A tryptophan on one loop of the target, a glutaredoxin from an unclassified cyanobacterium, offers a broad aromatic ring for a binder to gather around. The binder here is a nanobody of 121 residues, numbered sequentially along the chain rather than by an antibody scheme. Nothing below comes from a binding experiment: every structure and outcome is a prediction.

Target: MTTTTDPQALEAEILSEITTHKICAFTKGSKAMPRCGFTMQLKQFFDNLGYPYEFVDVLENMEKRDKLSQMTNWPTLPKVFIGGKFYGDTDILDEMVANGDLETLLKATFDGEAPAQS

Starting nanobody: QVQLVESGGRLVQTGGSLRLSCAASGDSISKYVMGWFRQAPGKEREFVAAITRRRGKTYYADSVAGRFTISRDNAKNTVALQMNSLKPEDTAIYYCAAFEPPRGPLGWQYWGQGTQVTVSS

Predicted structure:
């Protein structure tokens, strides 16, 4: 009720999510149940990298999607945040991989710790 | 640092066409996602279009989709906005903007001064 109609509460919710998780993406569908090809691609991408990440499913939450677009001045999902900062959608991330910039960013974000993979 | 200077804004008639240009200096636009925003009197600045740096994927606000085309020319260090089928609602100051993904998190980092577009009825 109040959280969906209060812009300050919605922004605080988003800020909490992007600061709680070092990698946080707002997506169509969850990690367990992707609802979009881009969400599935992003999941496979981060699974392969091995750093902890979270998806926040906003498919059915138009107010939150609109707020995210306002906050980022960017029109599309998924919206990827790393270290609490916005780094774009799947296409922008792919450009960062090609240049090696993403690996540098992730190492800095996780304080140089290696991924917790087996 | 990149500096952005827009040009080409002028008075045009409804249904007309106009091409805006954004000249970049101090850095190569090849490092940036480039975009256009606009601000009409009394309104919030709004997203118009963007183009990615490597693959050139384009994004448009619904209000301009099919009428406007963003393009980049890394060799000339310029970005353009071709505006067709102009409407009075397109009247605004148009701003060129740049965002560098590895170093420019959470929104657009560099902005031009703007160029005025006026569409008469």

That tryptophan is W74. The nanobody's V33, A50, Y59 and W108 surround it, while framework residues F37 and F47 rest on the neighbouring target N73 and P75. CDR2 brings R53, R54, R55 and K57 to an acidic helix bearing the target's D91, D94 and E95. CDR3 lies along the target strand containing K85 and F86. Substitutions are always in the nanobody, and the starting design is the first running best.

## Candidate 1: position 105

The first substitution is P to V at position 105, where the CDR3 proline rests against target K85. It is predicted to be deleterious, and no reliable pose emerges. Proline restricts its own backbone, so valine may loosen the loop.

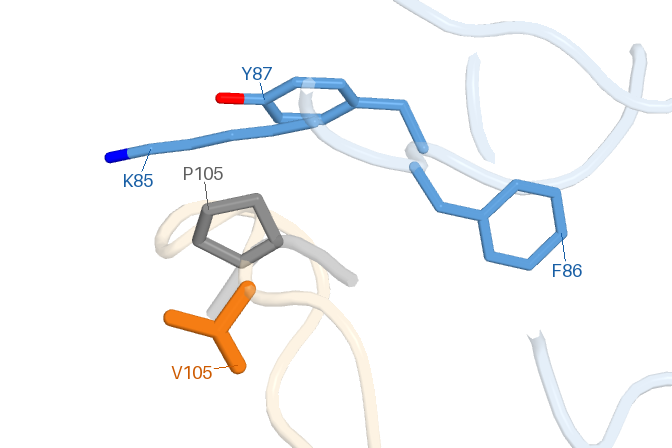
P to V at position 105 beside target K85, F86 and Y87, with the old side chain gray, the new one orange and target residues blue. Here and below, any dashes link polar atoms that lie close in one sampled model; the text follows the consensus of the predictions, so the two can differ.

## Candidate 2: positions 105 and 108

P to Y at position 105 comes with W to T at position 108. The proline touches target K85, while the tryptophan lies against target N73 and W74 and hydrogen-bonds to the N73 backbone. The pair scores below the running best, with its placement uncertain. Threonine gives up much aromatic surface, but either change could be responsible.

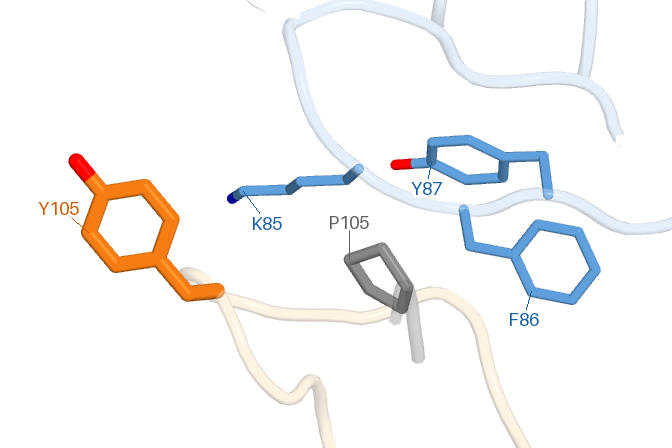
P to Y at position 105, overlaid on the earlier pose near target K85, F86 and Y87.

## Candidate 3: position 103

R to S at position 103 replaces a CDR3 arginine that has no lasting contact with the target. The result is a predicted gain, and this becomes the running best. Serine makes no steady contact either, so contacts do not explain the improvement.

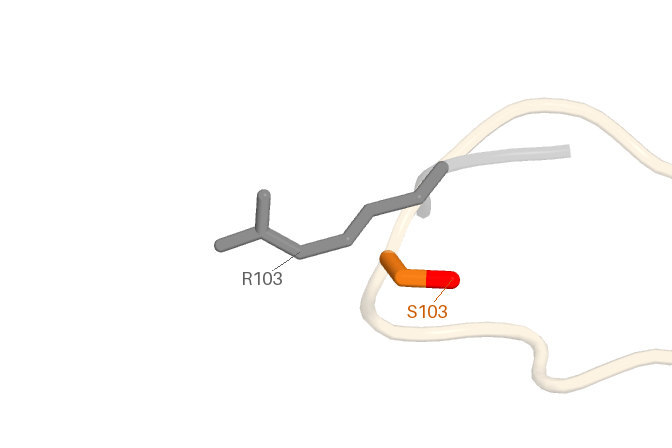
R to S at position 103, with no target residue near enough to draw.

## Candidate 4: position 105

In the S103 design, P105 leans on target K85 and Y87. Changing P to I at position 105 brings a large predicted loss and no trustworthy pose. Isoleucine, like valine, branches close to the backbone, which may be awkward in the loop as it now stands.

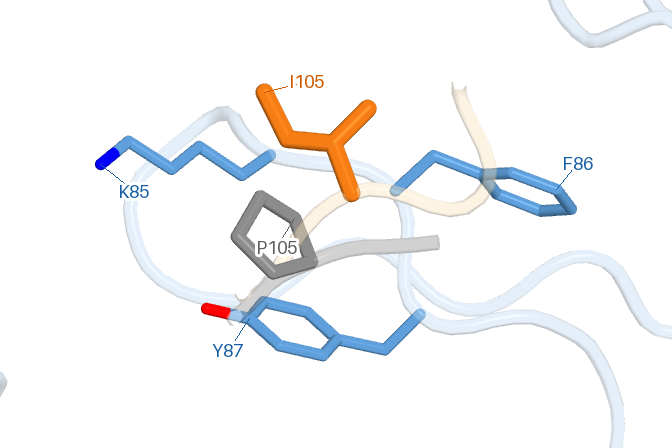
P to I at position 105 alongside target K85, F86 and Y87.

## Candidate 5: position 102

P to A at position 102 removes a CDR3 proline that only grazes target N99 and D101. The candidate scores below the running best and cannot be placed with confidence. With so little contact to lose, an effect on loop shape seems the likelier cause.

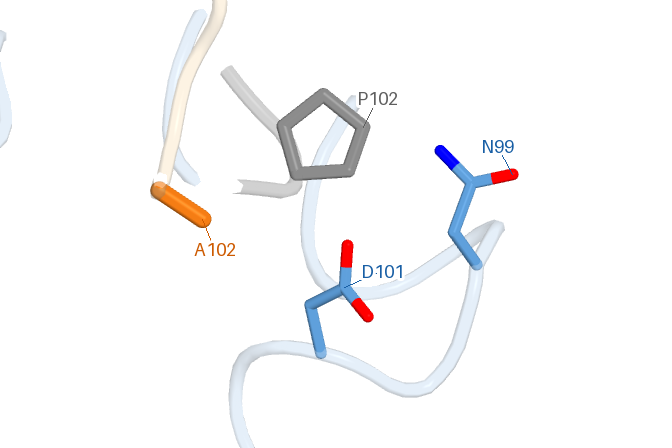
P to A at position 102, overlaid on the earlier pose near target N99 and D101.

## Candidate 6: position 105

P to S at position 105 exchanges the ring lying on target K85 and Y87 for a small polar group. This is predicted to be deleterious, and the binding mode is unresolved. Since a small residue also fares poorly, bulk alone probably does not account for the losses here.

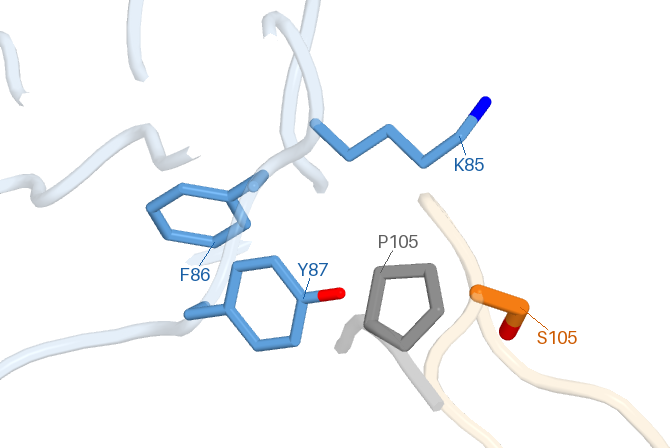
P to S at position 105, overlaid on the earlier pose near target K85, F86 and Y87.

## Candidate 7: position 101

Another CDR3 proline, P101, brushes target E95 and M96. With P to Y at position 101, the design scores far below the running best and has no dependable pose. Tyrosine could crowd the site, or the loop could need proline's stiffness.

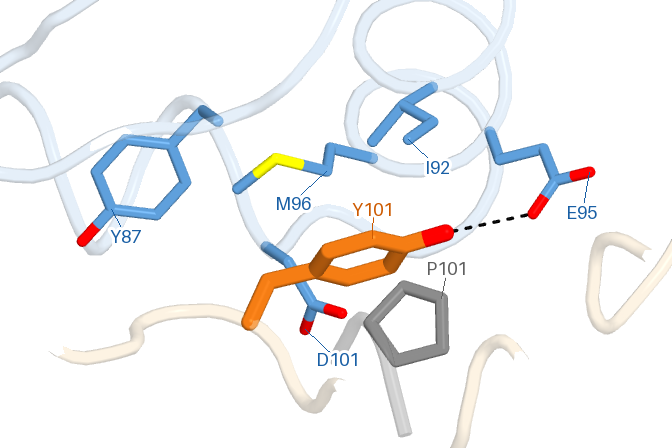
P to Y at position 101 among target Y87, I92, E95, M96 and D101.

## Candidate 8: position 105

P to L at position 105 again replaces the proline that meets target K85 and Y87. A large predicted loss follows, with the pose in doubt. Leucine branches farther out than valine or isoleucine, which suggests that this version of the loop depends on proline itself.

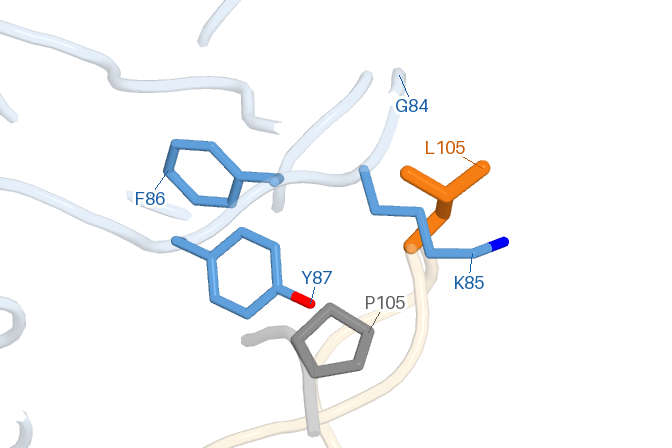
P to L at position 105, overlaid on the earlier pose near target G84, K85, F86 and Y87.

## Candidate 9: position 101

P to A at position 101 puts a methyl group where proline lightly touches target E95 and M96. It is predicted to be strongly deleterious, leaving no convincing placement. Large and small replacements both lose, so P101 probably helps to shape CDR3.

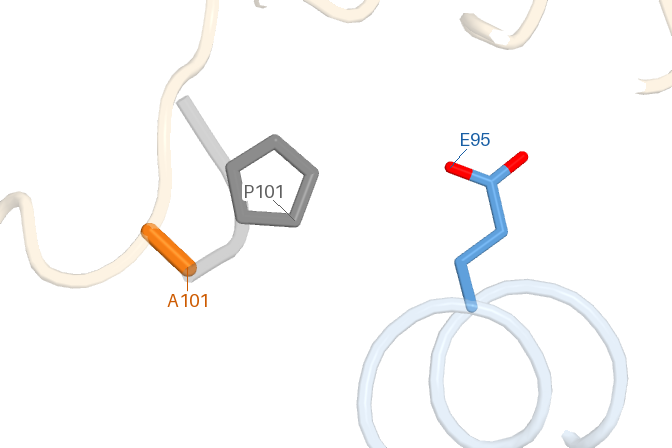
P to A at position 101, overlaid on the earlier pose near target E95.

## Candidate 10: positions 102 and 104

Here P to Y at position 102 joins G to F at position 104. The proline skims target N99 and D101, and the glycine skims target Y87. Together they score far below the running best, without a settled pose. Two added rings may overfill the turn, though their effects cannot be separated.

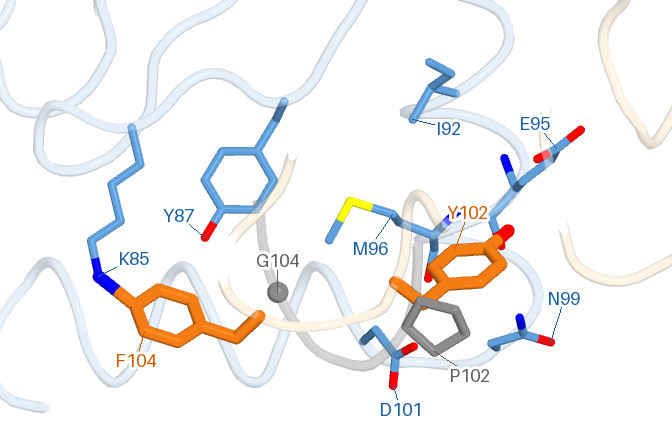
P to Y at position 102 and G to F at position 104, near target K85, Y87, N99 and D101.

## Candidate 11: position 102

P to G at position 102 removes the side chain that makes glancing contact with target N99 and D101. This yields a large predicted gain and a new running best.

G102 now forms a backbone-to-backbone hydrogen bond with target F86. The nanobody's F99 settles on target F86 and G88, and its V33 meets target I92. Glycine can adopt backbone angles that are difficult for proline and alanine, which plausibly lets CDR3 fit against the strand.

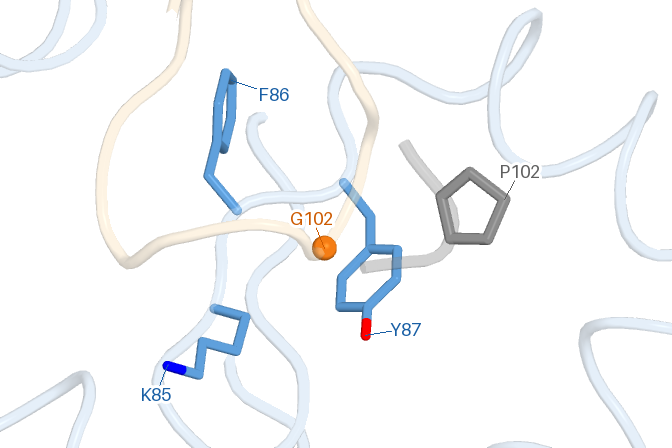
P to G at position 102 by target K85, F86 and Y87, with the old binder overlaid on the new pose.

## Candidate 12: position 105

In the G102 design, P105 has only faint contact with target F81, G84, K85 and F86. Substituting P to Y at position 105 is predicted to be deleterious. Tyrosine reaches L15 and I18 on a target helix, but the nanobody's F99 loses contact with target G88. The large ring may gain its new contacts by displacing the rest of the loop.

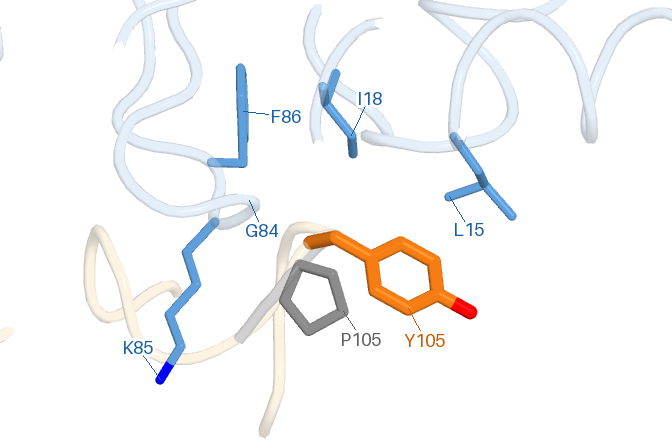
P to Y at position 105 with target L15, I18, G84, K85 and F86.

## Candidate 13: position 57

K to Y at position 57 replaces a CDR2 lysine that lies against target D91 and forms a salt bridge with it. The change is predicted to be neutral and is not carried forward. Tyrosine still touches D91 and hydrogen-bonds to target D94, while the nanobody's Y59 gains a hydrogen bond to D91. These bonds may offset the lost charge pair.

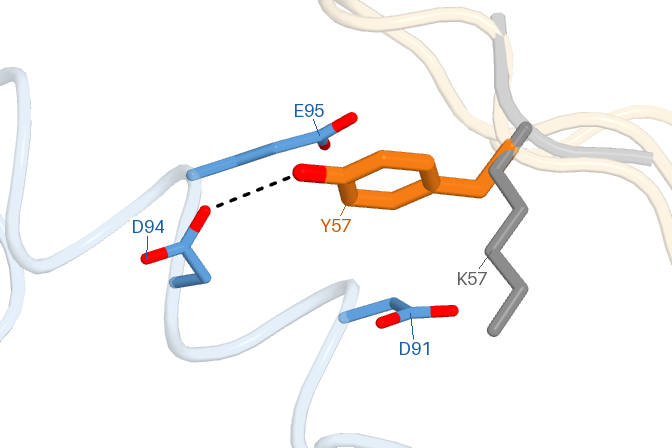
K to Y at position 57 facing target D91, D94 and E95.

## Candidate 14: positions 105 and 108

P to I at position 105 is paired with W to F at position 108. The proline sits loosely by target F81 and G84 to F86, while the tryptophan covers target N73 and W74 and bonds to the N73 backbone. The candidate scores above the running best and takes its place.

I105 rests on target I18, and F108 keeps an aromatic ring on N73 and W74, hydrogen-bonding to N73 through its own backbone. The nanobody's G107 gains a backbone-to-backbone bond with target T72, and the backbone of its R53 bonds to target E95. In exchange, its Y59 leaves target P75 and T76, and its L106 no longer presses on target M71.

Neither substitution can take sole credit. Isoleucine at 105 scores poorly in candidate 4, so its value probably depends on G102, F108 or both.

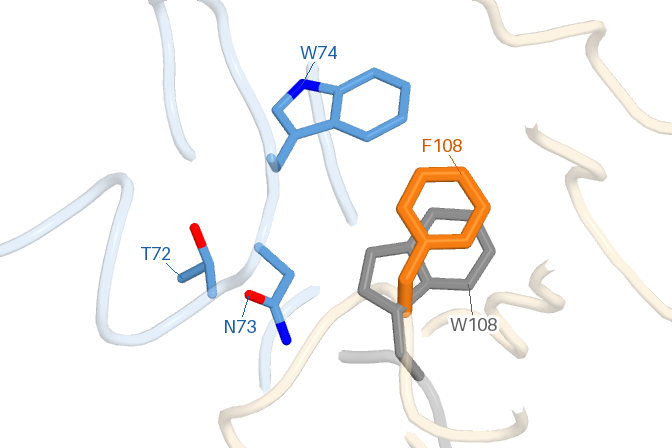
W to F at position 108 next to target T72, N73 and W74.

## Candidate 15: positions 99 and 104

This candidate combines F to V at position 99 with G to L at position 104. The CDR3 phenylalanine lies on target W74, F86 and G88, and the glycine now shares a backbone hydrogen bond with F86. The predicted loss is large, and the pose becomes uncertain. Valine may leave a gap, leucine may strain the turn, or both.

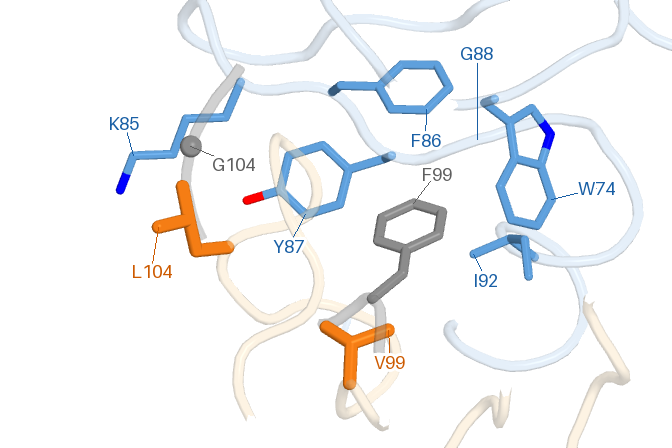
F to V at position 99 and G to L at position 104, near target W74, F86, Y87 and G88.

## Candidate 16: position 99

F to D at position 99, made alone, replaces the ring spanning target W74, F86 and G88 with a carboxylate. It is predicted to be strongly deleterious.

Aspartate finds no stable partner, and the nanobody's F108 loses its bond to target N73. In CDR2, R53 trades its backbone bond to target E95 for a salt bridge, and Y59 bonds to target D91. These evidently fall short, probably because a small charged group cannot fill a space between aromatic rings.

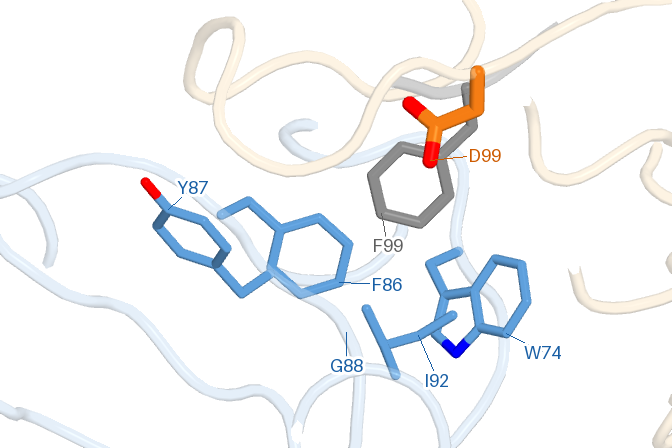
F to D at position 99 among target W74, F86, Y87, G88 and I92.

## Candidate 17: positions 55 and 102

R to W at position 55 accompanies G to S at position 102. The CDR2 arginine forms a salt bridge with target D94, touches target E95 and bonds to it through the backbone; the glycine bonds to the backbone of target F86. The design scores far below the running best.

W55 spreads over target D94, E95 and A98 and keeps its backbone bond, and the nanobody's Y59 bonds to target D91. However, the salt bridge is gone, and S102 merely grazes target Y87 without the F86 bond. Either loss could matter.

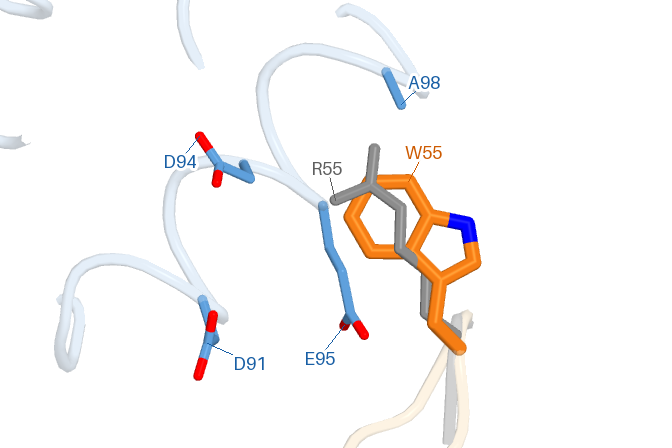
R to W at position 55 beside target D91, D94, E95 and A98.

## Candidate 18: positions 99 and 104

F to H at position 99 comes with G to A at position 104, altering the ring on target W74, F86 and G88 and the glycine bonded to F86. Although both changes look modest, they give a large predicted loss and no reliable pose. Histidine is more polar than phenylalanine and alanine less flexible than glycine, and either difference could be the cause.

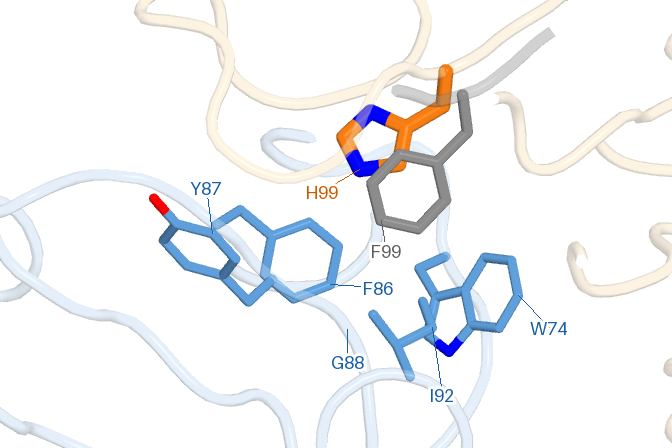
F to H at position 99 with target W74, F86, Y87, G88 and I92.

## Candidate 19: positions 102 and 106

G to D at position 102 is combined with L to T at position 106. The glycine bonds to the backbone of target F86, and the leucine lightly touches target M71, T72, N73 and F86. The pair is predicted to be strongly deleterious.

D102 forms a salt bridge with target K85 and both touches and hydrogen-bonds to target Y87. The backbone of T106 bonds to target N73, and the nanobody's R54 reaches target N99. Yet the bond from position 102 to F86 disappears, as it does with serine. That may outweigh the additions, though threonine's share is unknown.

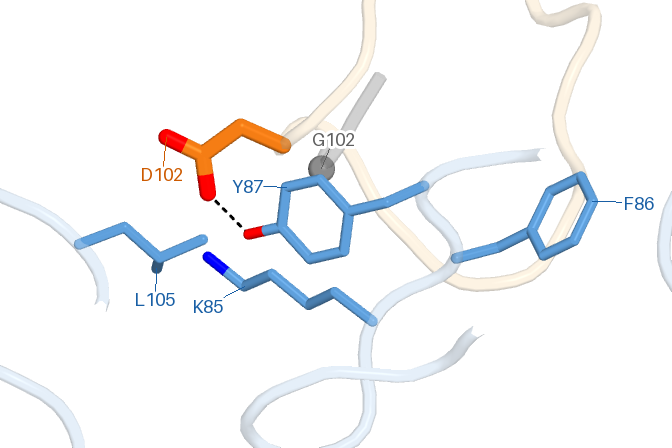
G to D at position 102 near target K85, F86 and Y87.

## The overall best

Candidate 14 is the overall best, scoring far above the start with a confidently predicted interface. It carries P to G at position 102, R to S at position 103, P to I at position 105 and W to F at position 108.

Final nanobody: QVQLVESGGRLVQTGGSLRLSCAASGDSISKYVMGWFRQAPGKEREFVAAITRRRGKTYYADSVAGRFTISRDNAKNTVALQMNSLKPEDTAIYYCAAFEPGSGILGFQYWGQGTQVTVSS

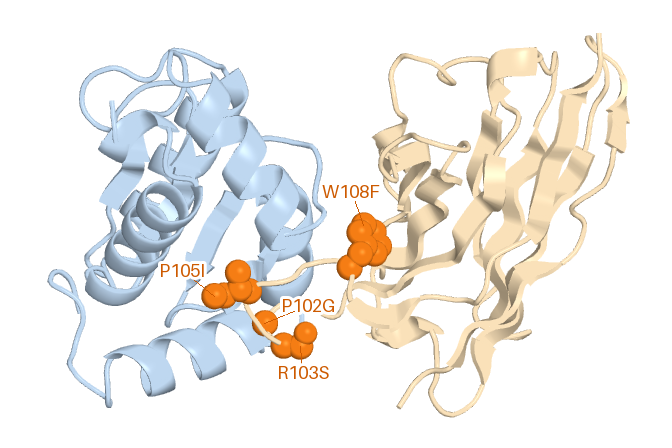
The whole final complex, with the target pale blue, the nanobody pale orange and side chains that differ from the start as orange spheres.

## What this target wants

The predictions favor a nonpolar, largely aromatic surround for target W74, supplied by the nanobody's V33, A50, Y59, F99 and F108. Phenylalanine at 99 also reaches target F86 and G88, and aspartate there is strongly disfavored.

In CDR3, they favor backbone pairing: G102 and G104 with target F86, and G107 with target T72. Proline is preferred at 101 and serine over arginine at 103. Isoleucine at 105 can reach target I18, but is favored only in the design that also has G102 and F108.

Against the acidic helix, the favored design offers hydrogen bonds from positions 52 to 55 to target E95, with R55 and K57 pairing with target D94 and D91. Tyrosine serves about equally well at 57.

The predictions argue against replacing P101 or F99, and against side chains at 102 or 104, although 104 is never varied alone. They also disfavor new side-chain contacts that come at the expense of the loop's fit against the F86 strand.